A minibinder against 3-aminobutyryl-CoA ammonia lyase

The surface that this 67-residue binder covered on its target, bacterial 3-aminobutyryl-CoA ammonia lyase, consisted of an exposed β-strand, the helix beside it and a nearby loop. All structures and binding effects described here were computed, and none was measured.

Target sequence: MPKSRIGWKATIRKKLAQKDAHYSGGLVAGATILELFGDAATELCLRETRGKDEGLFCAYSSVEFLKPVYAGDTVEVTAKIIKVGNTSRTMRFVAKKLRPRRQWVTKAVGTVVIPSLKN

Starting binder: MRVIARSDDRIVTIDGKKLQINFLKPVGKKEFRKQVKIAAELFDRVQMEGLTSYEDIKKLFEEILSQ

The binder's third strand and the loop after it paired with the target strand from Phe57 to Val63. Its first helix lay along the target helix from Ala31 to Thr42 and reached target Tyr23. Each variant was built from and compared with the reference, the best design so far, which at first was the starting binder.

1. I21E replaced a strand isoleucine that packed against target Tyr60 and shared a backbone hydrogen bond with it. Predicted affinity was far lower. The glutamate made no stable target contact, and the binder's packing on target Glu64 and Ala31 diminished. A charged group probably suited this nonpolar contact poorly.

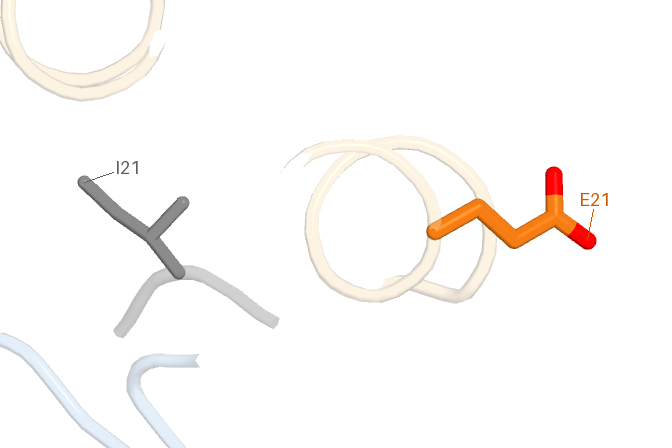
I21E, with the old binder overlaid on the new pose and no target residue near enough to draw; close-ups show old side chains gray, new ones orange and target residues blue. Here and below, any dashes link polar atoms that lie close in one sampled model; only those that persist from model to model count as bonds in the text.

2. F23W enlarged a binder ring that rested on target Phe57, Cys58 and Ala59, in a residue backbone-bonded to Cys58. Predicted affinity was essentially unchanged, and the reference stayed. Tryptophan kept all these contacts, suggesting room for a larger aromatic but no reward for it.

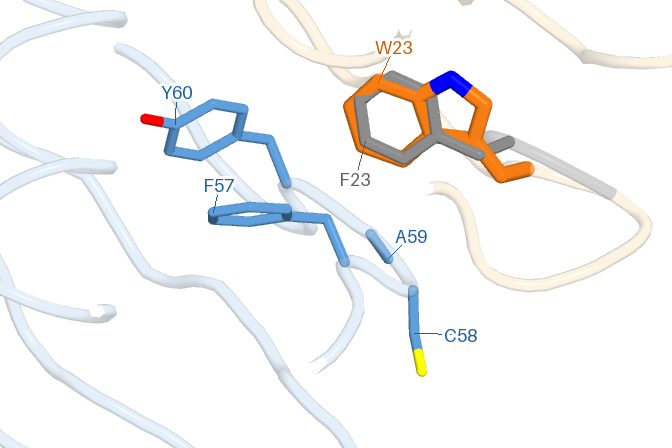
F23W beside target Phe57, Cys58, Ala59 and Tyr60.

3. L19P changed a strand leucine that met target Val63 through both packing and backbone hydrogen bonding. By the model, the variant was much less likely to bind. A backbone bond survived, but the packing did not. Proline also lacks an amide hydrogen and restricts the backbone, which probably made it a poor strand partner.

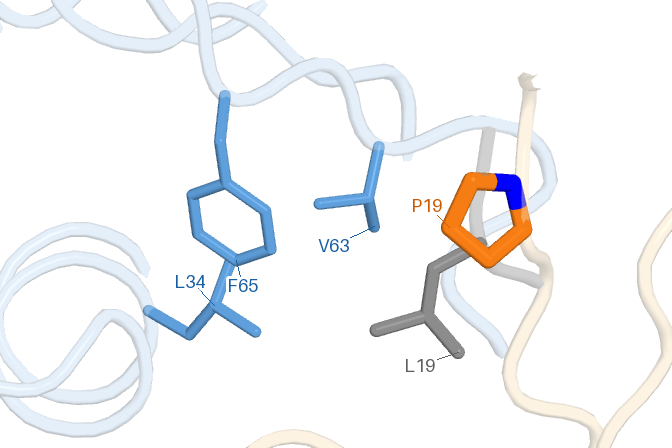
L19P near target Leu34, Val63 and Phe65.

4. Q20I, F23Y, K29F and F32R came together. Binder Gln20 had hydrogen-bonded to target Ser61, Phe23 had covered target residues 57 to 59, Lys29 had engaged target Asp39, Thr42 and Phe57, and Phe32 had packed on target Gly38, Phe57 and Tyr60. Predicted affinity fell steeply, and the binder could not be placed reliably. Removing a salt bridge while putting a charge among aromatic rings may have contributed, but no replacement could be singled out.

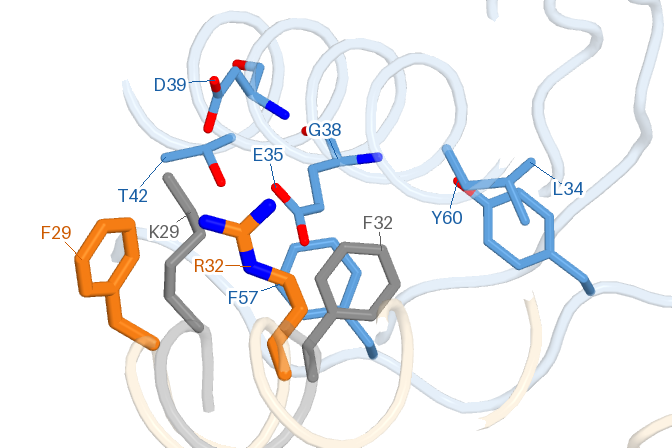
F32R and K29F, overlaid on the earlier pose near target Asp39, Thr42, Phe57 and Tyr60.

5. The next variant combined K17H, G28I, F32L and D44I. Binder Lys17 and Gly28 had only grazed the target, whereas Phe32 sat against target Gly38, Phe57 and Tyr60, and Asp44 hydrogen-bonded to target Tyr23. The model rated it less likely to bind. Binder Ile28 gained packing on target Leu56, but Leu32 kept only target Phe57, Ile44 scarcely reached target Tyr23, and Lys29 let go of target Thr42 and Phe57. The lost hydrogen bonds were a plausible cost, though the effects were inseparable.

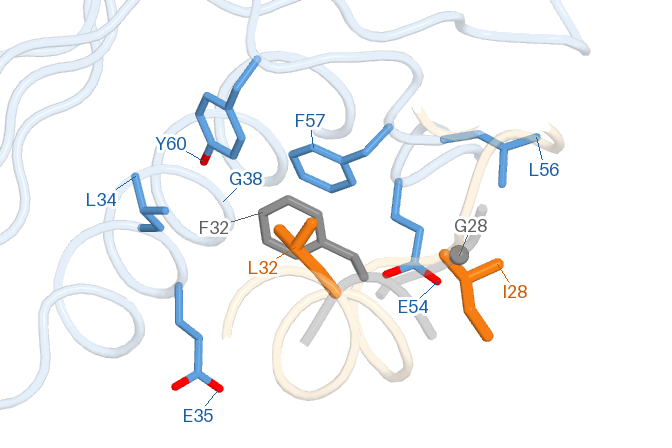
F32L and G28I near target Gly38, Leu56, Phe57 and Tyr60.

6. R33K exchanged a helix arginine that packed on target Glu35 and formed a salt bridge with target Asp39. The prediction hardly moved. Lysine kept the packing and lost the bridge, while binder Lys18 gained one with target Glu64. Either the original bridge mattered little or the new one offset its loss.

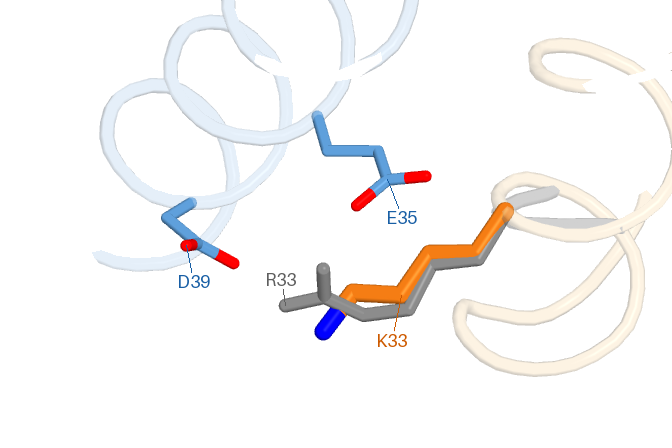
R33K beside target Glu35 and Asp39.

7. L19F, P26S, A40L and D44S altered binder residues that had touched, respectively, target Val63, the Leu56/Cys58/Val113 patch, Ala31 and Tyr23. Binding became far less likely, by the model, and no dependable pose emerged. Crowding at positions 19 and 40 and lost contact at 26 and 44 were all possible causes.

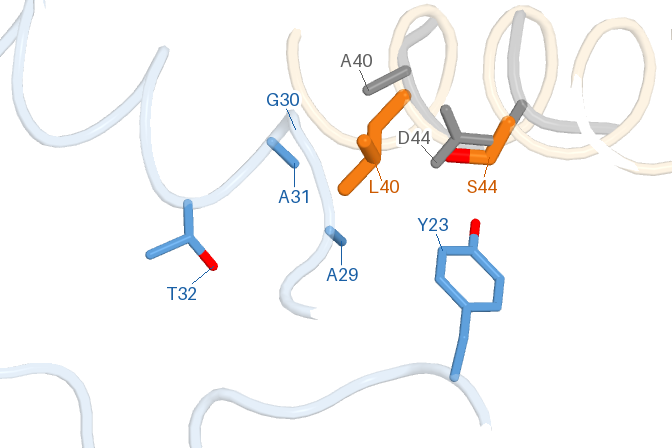
A40L and D44S, overlaid on the earlier pose near target Tyr23, Gly30 and Ala31.

8. I21L swapped the isoleucine lying against target Tyr60 for its isomer. Predicted affinity stayed about level. Leucine held the backbone bond but lost the packing, so that exact fit seemed to matter less than having a nonpolar side chain there.

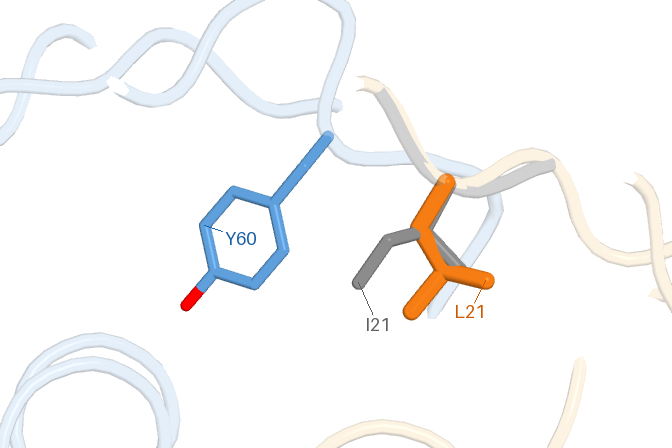
I21L beside target Tyr60.

9. D44E lengthened a helix aspartate that packed on and hydrogen-bonded to target Tyr23. Predicted affinity was higher, and this variant became the reference. Glutamate kept the Tyr23 hydrogen bond and added one to the backbone of target Gly30. The extra methylene probably let the carboxylate reach the start of the target helix, where unpaired amide groups typically welcome an acceptor. Elsewhere, binder Val27 gained packing on target Phe57, and Val36 traded target Ala31 for Tyr60.

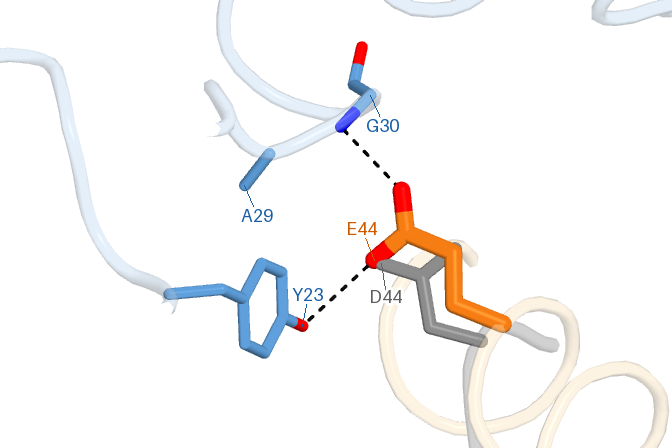
D44E near target Tyr23, Ala29 and Gly30.

10. N22T, P26S, V27A and A40S were made together. Binder Asn22 had been marginal to the interface, while Pro26 packed on target Leu56, Cys58 and Val113, Val27 on target Phe57, and Ala40 on target Ala31. The variant was much less likely to bind, by the model. Binder Ser26 retained only target Leu56, and Ala27 kept only its backbone bond, although Ser40 added a hydrogen bond to the target Ala31 backbone. Thinner nonpolar packing in the loop was a likely, but not isolated, cause.

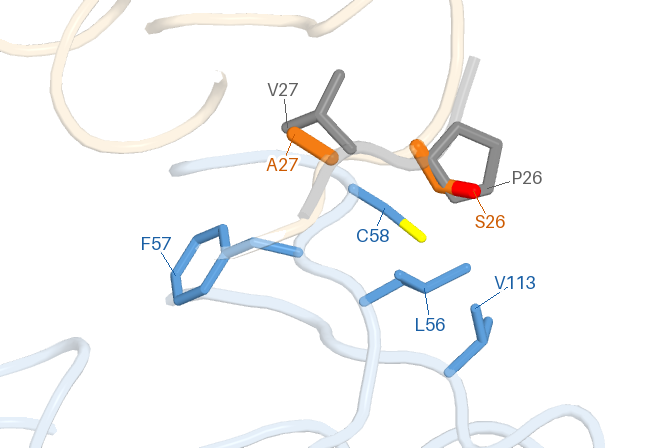
P26S and V27A near target Leu56, Phe57, Cys58 and Val113.

11. N22R replaced a strand asparagine that only brushed target Cys58 and Ala59. Predicted affinity was much the same. Arginine was equally peripheral, probably because this side chain pointed away from the interface.

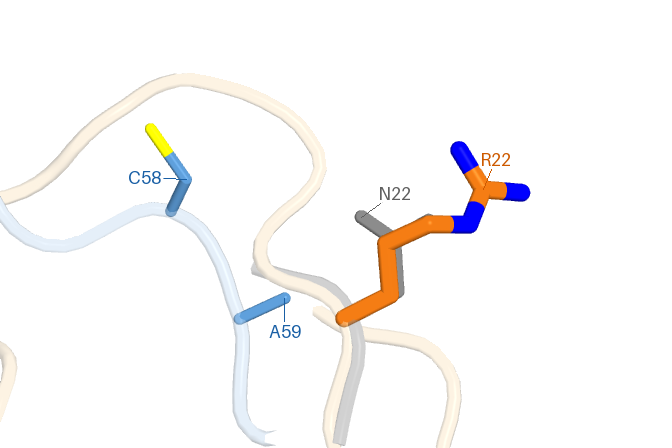
N22R near target Cys58 and Ala59.

12. I21E was tried on the Glu44 reference, where the isoleucine still packed on and backbone-bonded to target Tyr60. Predicted affinity dropped sharply. This time the backbone bond survived, while the packing was lost, as was that of binder Lys37 on target Ala31. Since leucine had shed the same Tyr60 packing harmlessly, the charge was the likelier problem.

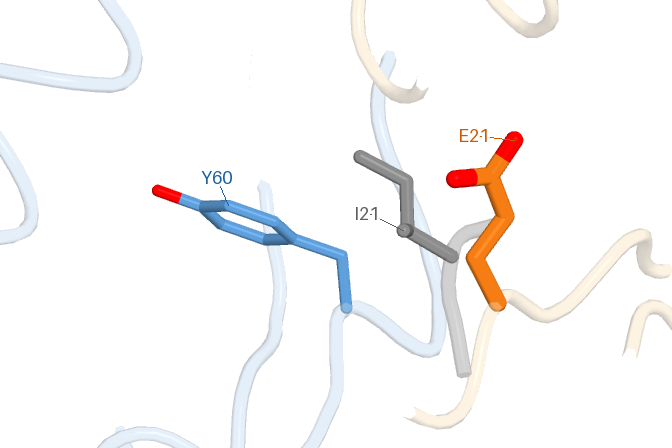
I21E beside target Tyr60.

13. V36F enlarged a helix valine nestled against target Leu34 and Tyr60. The model judged binding far less likely. Phenylalanine touched more of the target, adding Ala31 and Glu35, but binder Val27, Lys29 and Phe32 lost contacts with target Phe57, Thr42 and Gly38, respectively. The ring probably wedged the helices apart, showing that more contact at one position need not improve the whole fit.

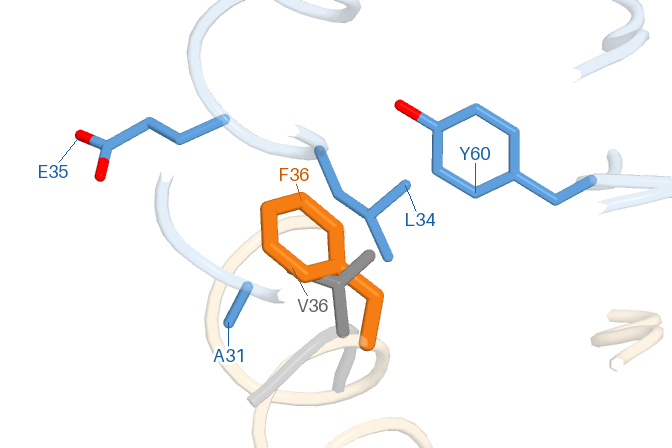
V36F among target Ala31, Leu34, Glu35 and Tyr60.

14. L19R put a charged residue in place of the leucine that packed on and backbone-bonded to target Val63. Predicted affinity was lower. Arginine, like proline, kept a backbone bond but lost the packing, suggesting that the leucine side chain itself contributed.

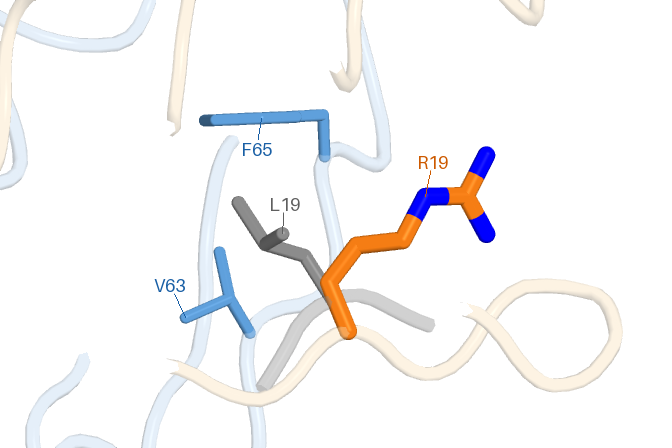
L19R near target Val63 and Phe65.

15. K18R changed a strand lysine that lay against target Glu64. By the model, binding was about as likely as before. Arginine formed a salt bridge with Glu64 and packed on target Ser62, but such probably exposed contacts may have gained little over contact with water.

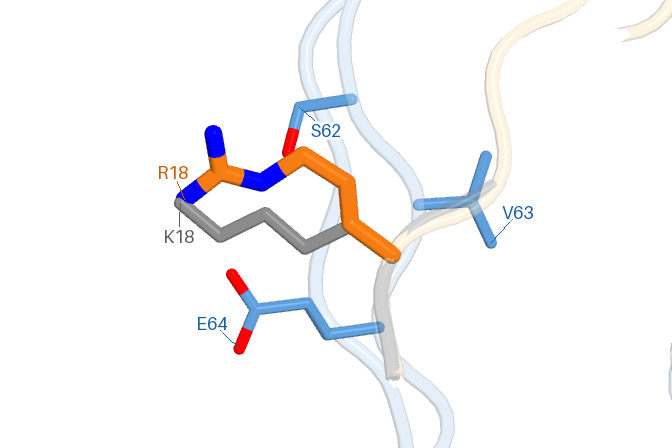
K18R near target Ser62, Val63 and Glu64.

16. F32L alone replaced the ring that packed on target Leu34, Gly38, Phe57 and Tyr60. Predicted affinity held steady. Leucine kept only Phe57, and binder Lys29 lost target Thr42 and Phe57, so the contacts did not explain the tolerance. The decline in variant 5 therefore probably involved its other replacements.

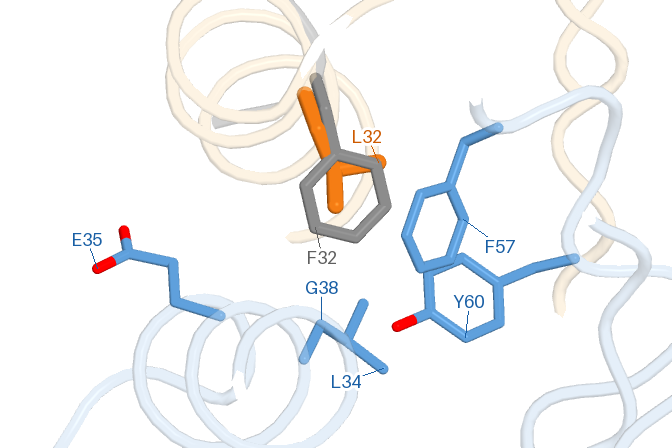
F32L near target Leu34, Gly38, Phe57 and Tyr60.

17. A5L, N22R, E31I and F32H were combined. Binder Ala5 and Glu31 had no lasting target contact, Asn22 had very little, and Phe32 sat against target Leu34, Gly38, Phe57 and Tyr60. The variant was more likely to bind, by the model, and became the reference. Histidine packed on both target rings and hydrogen-bonded to Tyr60, while the other new residues stayed peripheral or out of contact. Binder Phe23 gained target Tyr60, although Arg33 lost its bridge to target Asp39 and Lys29 its bond to target Thr42. The histidine bond was an appealing explanation, but F32H was never tested alone, and positions 5 and 31 could have acted through the binder's fold.

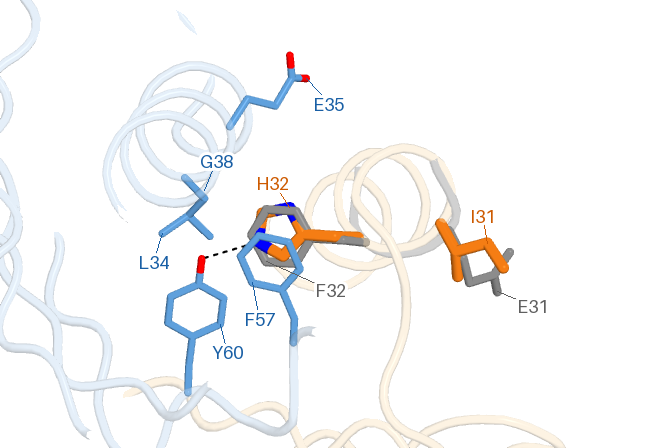
F32H and E31I near target Leu34, Gly38, Phe57 and Tyr60.

18. Q20G, I21V, F23G and E44Q changed three strand residues that together covered target Phe57 to Ser61, plus the glutamate bonded to target Tyr23 and Gly30. Predicted affinity was far lower, and the model settled on no trustworthy pose. Two glycines could have both stripped packing and loosened the strand, though individual effects remained unknown.

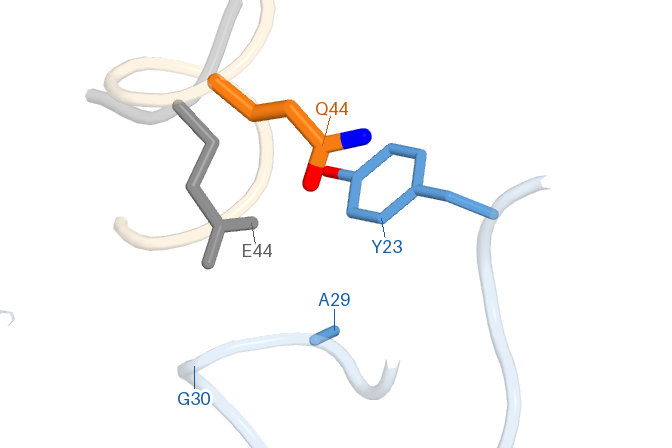
E44Q, overlaid on the earlier pose near target Tyr23, Ala29 and Gly30.

19. E49L replaced a helix glutamate with no consistent target contact. Predicted affinity was practically unaltered, and the reference stayed. Leucine also made no contact, presumably because the position lay outside the interface.

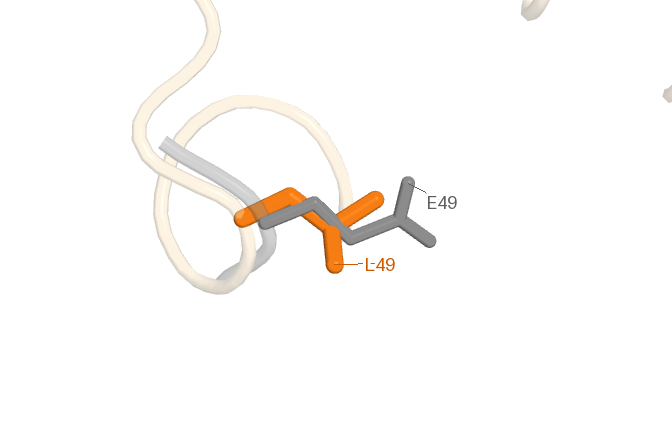
E49L, with no target residue near enough to draw.

The best design overall was variant 17, carrying A5L, N22R, E31I, F32H and D44E. Its predicted affinity was higher than the starting binder's, and its interface was modelled with confidence.

Final binder: MRVILRSDDRIVTIDGKKLQIRFLKPVGKKIHRKQVKIAAELFERVQMEGLTSYEDIKKLFEEILSQ

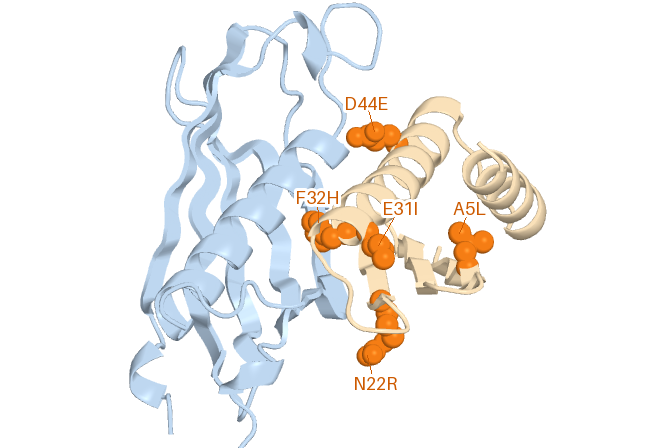
The final complex, with the target pale blue, the binder pale orange and side chains that differ from the start as orange spheres.

For this target, the predictions favored a binder strand and loop paired with target Phe57, Cys58, Tyr60 and Val63. The strand did best with leucine at binder position 19 and isoleucine or leucine at 21, while phenylalanine and tryptophan both served at 23. Binder Pro26, Val27 and Lys29, the last salt-bridged to target Asp39, appeared worth keeping, though they were changed only in groups.

On the binder helix, the predictions favored a compact valine at 36 and a glutamate at 44 that reached both target Tyr23 and the Gly30 backbone, the only improvement traced to a single replacement. Position 32 accepted phenylalanine or leucine, and held histidine beside target Tyr60 in the best design. Positions 18, 22, 33 and 49 tolerated the replacements tried singly. The predictions argued against charge at 19 or 21, proline at 19, a bulky ring at 36 and, less certainly, glycines in the pairing strand.